# Side-chain swaps in an antibody against a UspA domain protein

The target is a UspA domain-containing protein from Pseudomonadota: MSKLILVPVDGSEHSQKAIEFAADWAKTHDGKLHLLHVPEPMTGDEVLVMGGASLTLHATREELEEAGNAILAAAVDVAKSTGQEHVETSLVIGDPAHKIVAKADELNADMIVLGTRGLGEWKSLMLGSVSHKVMQLAHCSCVTVR

The starting antibody Fv, numbered sequentially along each chain: VH: DVQLQESGPSLVKPSQTLSLTCSVTGDSIEFIIWSWIRKFPGNRLEYMGYVGFWSYTKYNPSLKSRISITRDTSKNQYYLDLNSVTTEDTATYYCANFFLYYWGQGTLVTVSA VL: DIVLTQSPATLSVTPGNSVSLSCRASQSISSRLHWYQQKSHESPRLLIKAASIRLSGIPSRFSGSGSGTDFTLSINSVETEDFGMYFCQQSKQLPYTFGGGTKLEIK

Predicted complex (target, then binder):
């Protein structure tokens, strides 16, 4: 059975590197990629930032889907440019760390490949909060990519 | 608040490349998808395409091979290049975000000899 | 491409009266239809998103309705500041497309 690698993506440089690592690993090991984007809805007066999309307060579900699909299209392009032809995608609205772990469980993923930081995390010496939570909660191997 | 401003020449000769700059303030362009739109005489609007994170682009098929949208995150600017222009490319050009909430002021570009 | 057909092309109205502007899509776009106002020498201004959601700062006399292929922008008690062009735009698929516009003018 070929290995299944889950790659959470958010449009950051670190998630780009995670895609590239996972695609190269999958090519070498006859594996499959699943790219996951988890937009986090916010309420109140906050502005949503979704991996390169700026949304106003009270973003609609459709806006979250549009921005998320644009992120996943770019992520698929990165994976294919590194040689991976078999790529599946998912868009799941919710809390990133919990939805990432839930998707990995649903798919029986063999590995989760994470960027060390997301869009809101700029200090290069520290692991991002989503990656940290995923490593604590996951039931499969996790690899972090710098 | 996000603000966008187009700049570039107002007159371009046929067969040349139309080159425009969009300067963005109030947010970093690295994490946002940015669009170009044009409005022809007679009020027809055309979505031209976008550039986003990782410099990923998507273009209107009607402009395929003639259009290039690029960005420079260090300058917080993104760019439109339209090759081989004709008088039919005379239009007001706008930059905007992905959802078209924020528009620049627009710049009229006339293509004539 | 999804074609948006706006009608009427021109709508003459006396201030104080109410009007409705129509936008019809060539295929279902669910509620992914947006309305813009553009006055002379200005950029388009988003009024209504997702068929019916009025943006902050837009007067309550503007409202939108519809789903699928048929959409309406309503302006109750038109004011002199409302005259100008109105465009619909779909976001169901790329490339985004716009309707041909309705010019709202004083009667």
């Amino acid at each position: 059975m070929s290995k299944l690698i889950l790659v959470p993506v958010d449009g950051s440089e670190h998630s780009q590197k995670a895609i590239e690592f996972a695609a190269d690993w999958a090519k070498t090991h006859d594996g499959k990629l699943h790219l996951l984007h988890v937009p986090e809805p916010m309420t109140g007066d906050e502005v949503l930032v979704m991996g390169g999309a700026s949304l106003t307060l009270h973003a609609t579900r459709e806006e979250l889907e549009e921005a998320g699909n644009a992120i996943l299209a770019a992520a698929v392009d990165v994976a294919k440019s590194t040689g991976q032809e078999h790529v599946e995608t998912s868009l799941v609205i919710g809390d990133p760390a919990h939805k990432i772990v839930a998707k990995a469980d649903e798919l029986n993923a063999d590995m989760i490949v994470l960027g060390t930081r997301g869009l809101g995390e700029w200090k290069s010496l520290m692991l991002g909060s989503v990656s940290h939570k995923v490593m604590q909660l996951a039931h499969c191997s996790c690899v972090t990519v710098r | 608040d996000v603000q966008l401003q187009e700049s570039g020449p107002s007159l371009v000769k046929p067969s040349q490349t139309l080159s425009l700059t969009c300067s963005v303030t109030g947010d970093s362009i690295e994490f946002i998808i940015w669009s170009w739109i044009r409005k022809f005489p007679g009020n027809r609007l055309e979505y031209m395409g976008y550039v986003g994170f990782w410099s990923y682009t998507k273009y209107n098929p009607s402009l395929k091979s003639r259009i290039s949208i690029t960005r420079d995150t260090s300058k917080n600017q993104y760019y439109l290049d339209l090759n081989s222009v004709t008088t039919e490319d005379t239009a007001t050009y706008y930059c905007a975000n992905f959802f078209l909430y924020y528009w620049g002021q627009g710049t009229l570009v006339t293509v004539s000899a | 491409d999804i074609v948006l057909t706006q009608s009427p092309a021109t709508l003459s109205v006396t201030p104080g009266n109410s009007v409705s502007l129509s936008c019809r899509a060539s295929q279902s776009i669910s509620s992914r239809l947006h309305w813009y106002q553009q006055k002379s020498h200005e950029s388009p201004r988003l009024l209504i998103k997702a068929a019916s959601i009025r943006l902050s700062g837009i007067p309550s006399r503007f409202s939108g309705s519809g789903s699928g292929t048929d959409f309406t922008l309503s302006i109750n008690s038109v004011e002199t500041e409302d005259f100008g062009m109105y465009f619909c735009q779909q976001s169901k698929q790329l490339p985004y497309t716009f309707g041909g516009g309705t010019k709202l003018e004083i009667k």

Every structure and binding outcome here is computed, and none has been measured.

1. Gain, loss or no change from VL S31K? No real change is predicted. Neither serine nor lysine at this CDR-L1 position keeps hold of the target, so the added charge apparently goes unused. The starting design remains the parent.

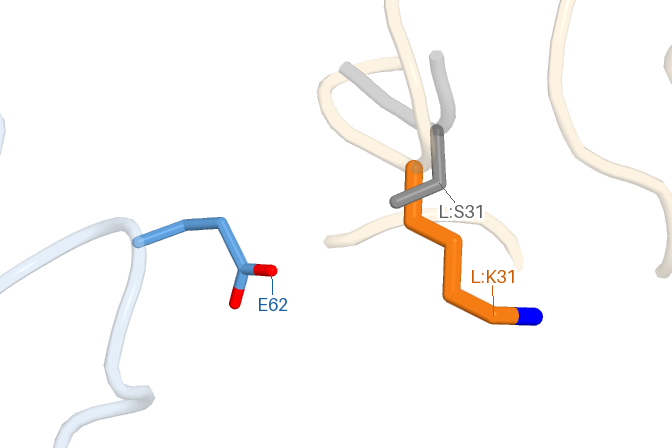
VL S31K beside target E62, with the old side chain gray, the new one orange and target residues blue. In every panel, a dashed line is a polar contact in that particular model; the description keeps to bonds found in a majority of the models.

2. Does VH Y56R leave affinity intact? No, predicted affinity drops. In CDR-H2, tyrosine lies against target helix residues A73, A74 and D77. Arginine trades A73 for V78 and forms no salt bridge with D77. A flat ring probably covers this alanine-rich surface better than a flexible, charged chain.

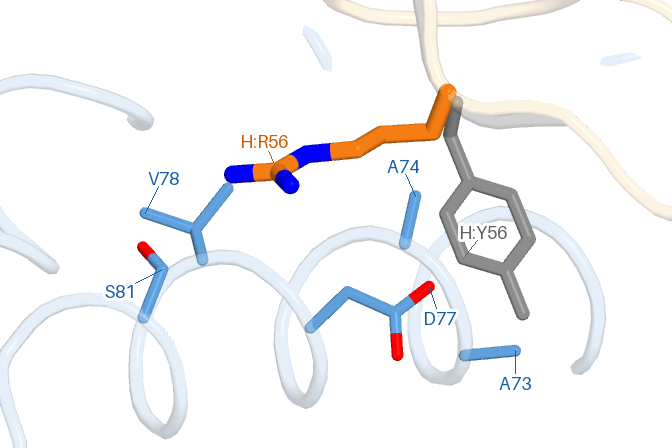
VH Y56R with target A73, A74, D77 and V78.

3. Would VH W54Y with VH Y101P make a stronger or a weaker candidate? Much weaker, it seems, with no reliable bound model. The parent's W54 nestles between the target's G11–S12 loop and helix residues including I19 and V78, while its Y101 hydrogen-bonds to target E63. Proline cannot make that bond and may distort CDR-H3, but either swap could be responsible.

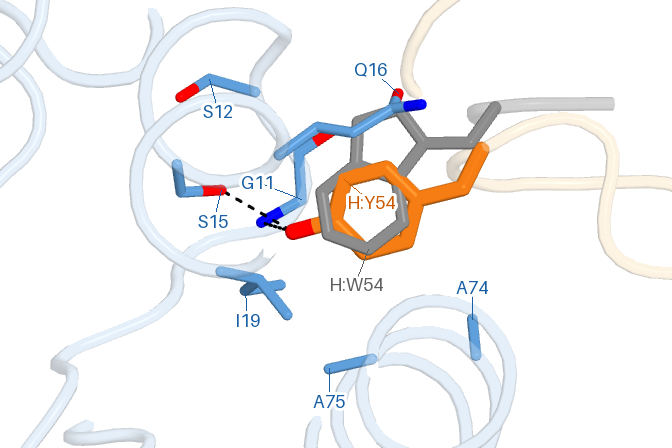
VH W54Y with target G11, S12, Q16, I19 and A74.

4. Would VH Y56T plus VH F98Y make the binder better? Probably not; it looks far worse, and its placement is uncertain. Threonine removes the ring covering target A73 and A74. Tyrosine adds a hydroxyl where CDR-H3's F98 meets target E66 and A70. Lost coverage and crowding are both plausible causes.

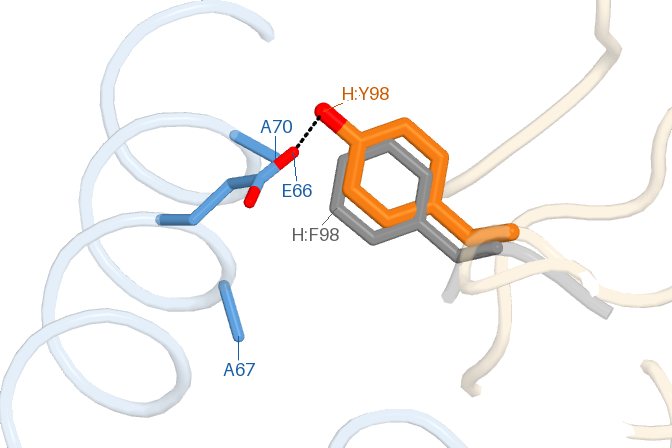
VH F98Y with target E66, A67 and A70.

5. True or false: VL I53A would outperform the parent. False, it is predicted to underperform. This CDR-L2 isoleucine only grazes target T60, and alanine has no lasting contact. So faint a touch hardly explains the drop.

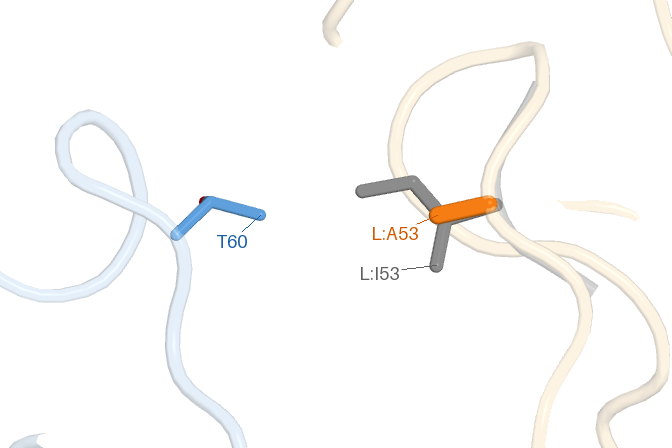
VL I53A near target T60.

6. What do VH Y56L and VL I53T do to the strength of the complex? They weaken it greatly in the prediction, leaving no convincing binding mode. Leucine is hydrophobic but lacks the flat face that tyrosine lays on the target helix. Threonine shortens the side chain near target T60. Their effects cannot be separated.

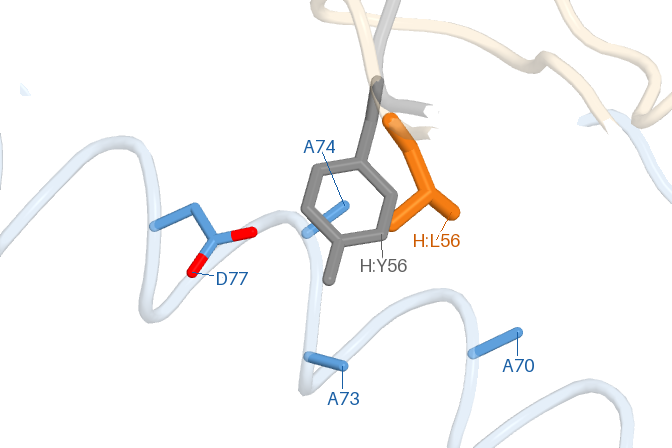
VH Y56L with target A70, A73, A74 and D77.

7. Gain, loss or no change from VH F98S with VL S91N? A large predicted loss, without a dependable docked structure. Both parent residues engage target E66, VH F98 by packing and VL S91, in CDR-L3, by a hydrogen bond. Removing the ring while enlarging the polar partner may undo that arrangement.

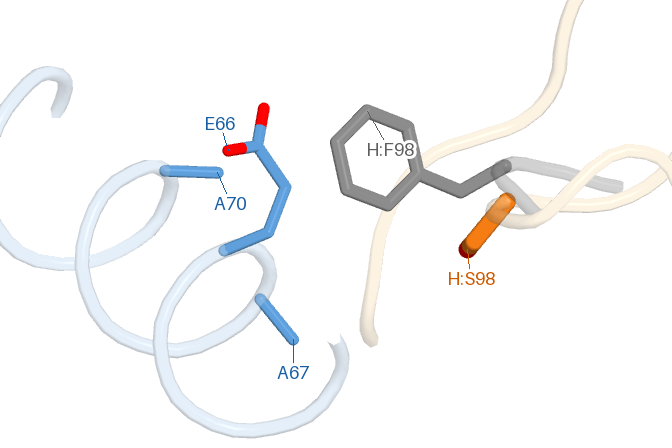
VH F98S with target E66, A67 and A70.

8. Do VH Y56M and VH N97H leave affinity intact? No, computed affinity falls sharply, and the model cannot settle the antibody's position. Methionine replaces the ring on the target helix. N97 has no stable target contact, though a bulkier histidine could disturb CDR-H3. Either swap might do the damage.

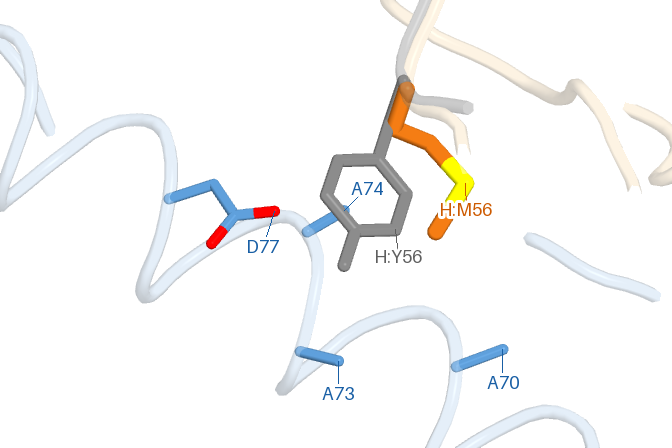
VH Y56M with target A70, A73, A74 and D77.

9. Would VH Y101R with VL Y96F be a stronger or a weaker candidate? Weaker, it seems. Arginine loses the hydrogen bond to target E63 without forming a salt bridge, and phenylalanine loses CDR-L3's light touch on target E66. VL R32 gains a salt bridge to E66, but VH F98 slips off target A70 and VH F99 off E66, suggesting a looser CDR-H3.

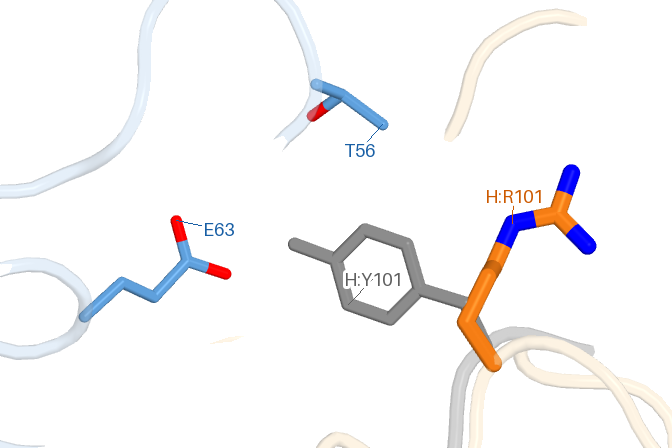
VH Y101R with target T56 and E63.

10. Would VH W54F make the binder better? Probably, yes. Phenylalanine gives up tryptophan's hydrogen bonds to the backbone of target G11 and S12, yet still packs against G11, Q16, I19, A74, A75 and V78. A compact, nonpolar ring may simply fit this largely hydrophobic pocket better. This variant becomes the parent.

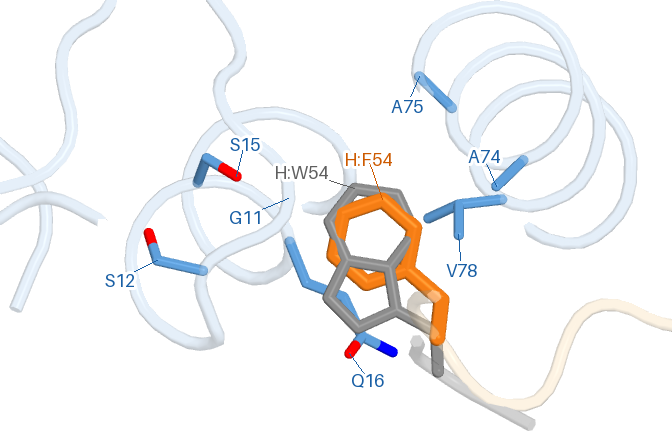
VH W54F with target G11, S12, Q16, A74, A75 and V78.

11. True or false: VH E30A with VH N97G would outperform the parent. False, it is expected to fall far short, with no trustworthy pose. E30, in CDR-H1, has no persistent target contact, and N97 just brushes target G51. Glycine might make CDR-H3 too flexible, but the contacts offer little explanation.

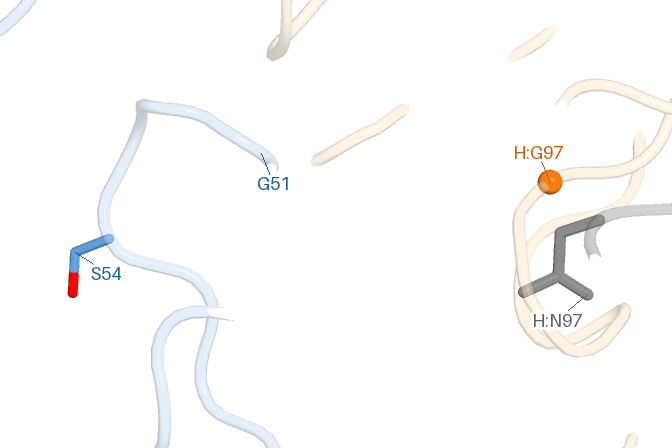
VH N97G with target G51 and S54.

12. What do VH E30K and VH I32G do to the complex? They strengthen it, by prediction. Lysine comes just within reach of target E13 and W122, while glycine, like isoleucine, skims target G51 and G52. Elsewhere, VH V2 gains packing on target A53, and VL K49 on target L57. Reversing the charge near E13 may help, as may clearing room for the target's loop. Both swaps enter the parent.

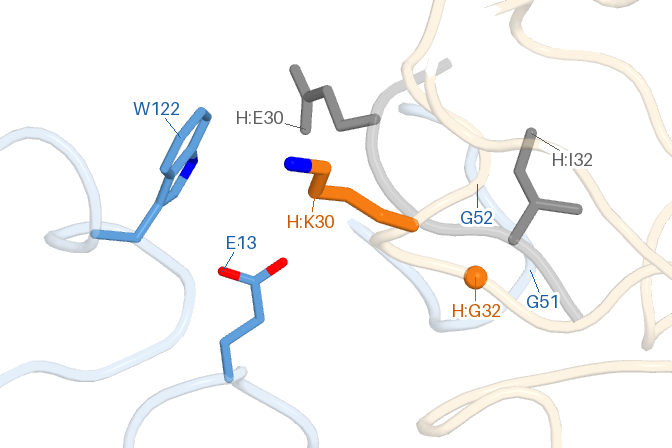
VH I32G and E30K with target E13, G51, G52 and W122.

13. Gain, loss or no change from VH Y56H with VL R32Y? A predicted loss. Histidine stays on target A73 and A74 and hydrogen-bonds to D77. In CDR-L1, tyrosine packs on target E62 and E66 but reduces arginine's salt bridge with E65 to a hydrogen bond. VH F54 also loses target A75, and some packing on the target's loop disappears. The new bonds apparently do not compensate.

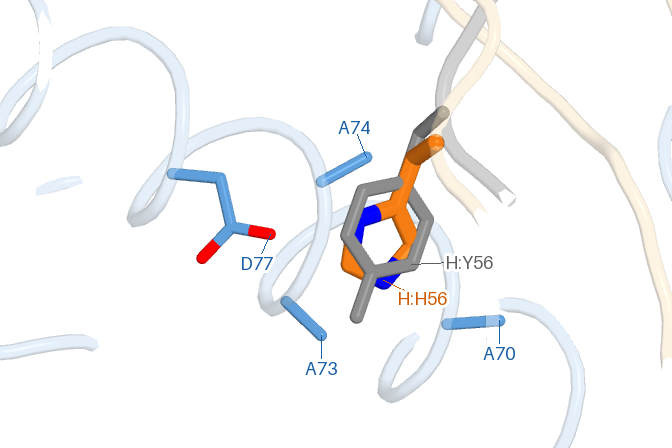
VH Y56H with target A70, A73, A74 and D77.

14. Do VH F31N and VL Y96K leave affinity intact? Predicted affinity actually increases. In CDR-H1, asparagine gives up packing on target L119 and W122 for glancing contacts with V49, M50, G51 and L119. Lysine turns tyrosine's hydrogen bond and packing with target E66 into a salt bridge. That pairing suits the acidic helix, though neither swap is tested alone. Both join the parent.

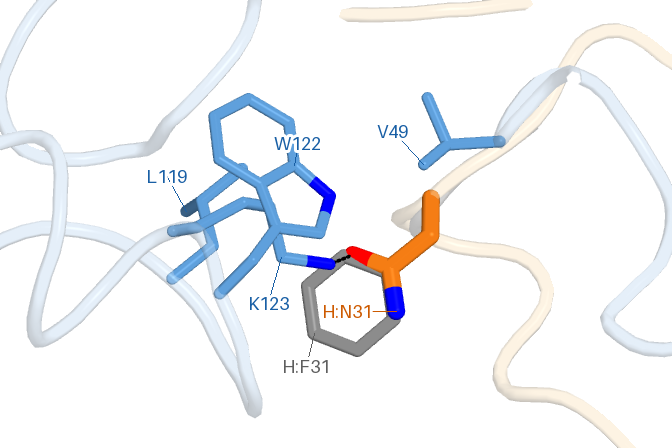
VH F31N with target V49, L119, W122 and K123.

15. Would VH Y101M be a stronger or a weaker candidate? Neither; it seems equivalent. Methionine loses both the packing on target L55 and the hydrogen bond to target E63, so these look dispensable in this parent, which stays unchanged.

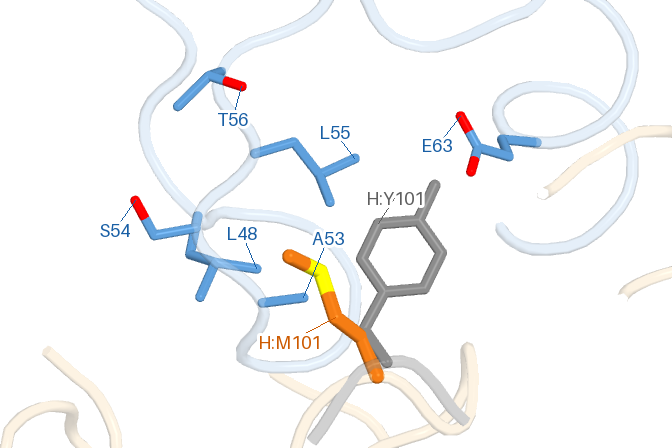
VH Y101M with target L48, L55, T56 and E63.

16. Would VH F98R make the binder better? Probably not; it looks worse. Arginine gains a salt bridge to target E66 but leaves A70. With VL K96 already paired to E66, another positive charge may be worth less than the ring's nonpolar contact.

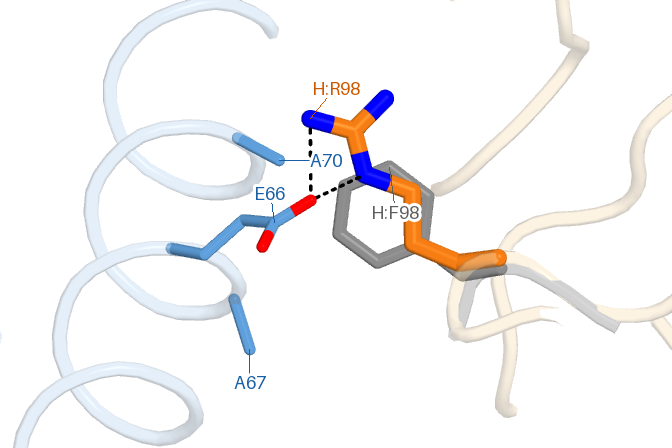
VH F98R with target E66, A67 and A70.

17. True or false: VH Y101F with VH Y102F would outperform the parent. False, they are predicted to roughly tie. Removing these CDR-H3 hydroxyls costs the hydrogen bonds to target E63 and the S54 backbone. Both rings pack on target L55, and F102 also meets G52, perhaps offsetting the loss. The parent stays.

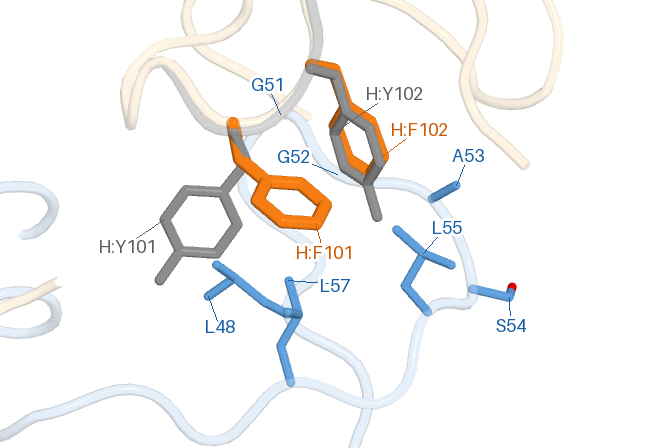
VH Y102F and Y101F with target G52, S54 and L55.

The best design is variant 14, carrying VH E30K, F31N, I32G and W54F plus VL Y96K. It has a confidently modelled interface and is predicted to bind far better than the start: VH: DVQLQESGPSLVKPSQTLSLTCSVTGDSIKNGIWSWIRKFPGNRLEYMGYVGFFSYTKYNPSLKSRISITRDTSKNQYYLDLNSVTTEDTATYYCANFFLYYWGQGTLVTVSA VL: DIVLTQSPATLSVTPGNSVSLSCRASQSISSRLHWYQQKSHESPRLLIKAASIRLSGIPSRFSGSGSGTDFTLSINSVETEDFGMYFCQQSKQLPKTFGGGTKLEIK

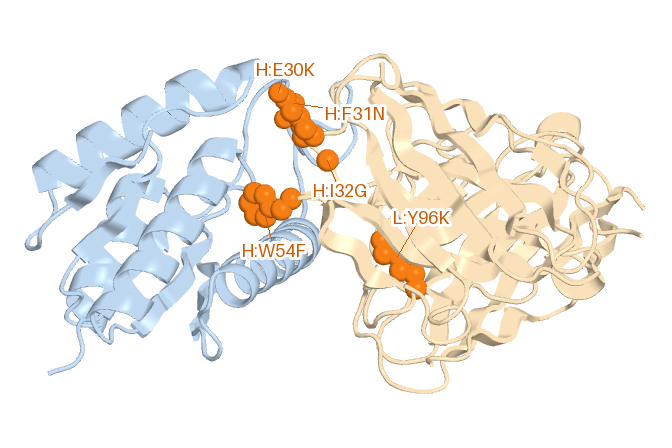
The final complex, with the target pale blue, the binder pale orange and side chains that differ from the start as orange spheres.

Against this target, the predictions favor aromatic rings on the nonpolar surfaces: phenylalanine at VH 54 in the pocket by target I19 and V78, tyrosine at VH 56 over target A73 and A74, and phenylalanine at VH 98 on target E66 and A70. VH F53 and F99, never swapped, add packing on both the helix and target M50.

Along the acidic stretch of the helix, the favored design places positive side chains: VL R32 at target E65, VL K49 at E63 and VL K96 at E66. In CDR-H1, the models prefer lysine at VH 30 and smaller residues at 31 and 32, though these arrive only in paired swaps. VH 101 tolerates methionine or phenylalanine.

The predictions argue against trading the rings at VH 56 or 98 for arginine, even beside an acidic residue, and against trimming VL I53 to alanine. VH N97, which hydrogen-bonds to the target's G51 backbone in the final model, also looks safer left alone, since both paired variants that replace it fare far worse.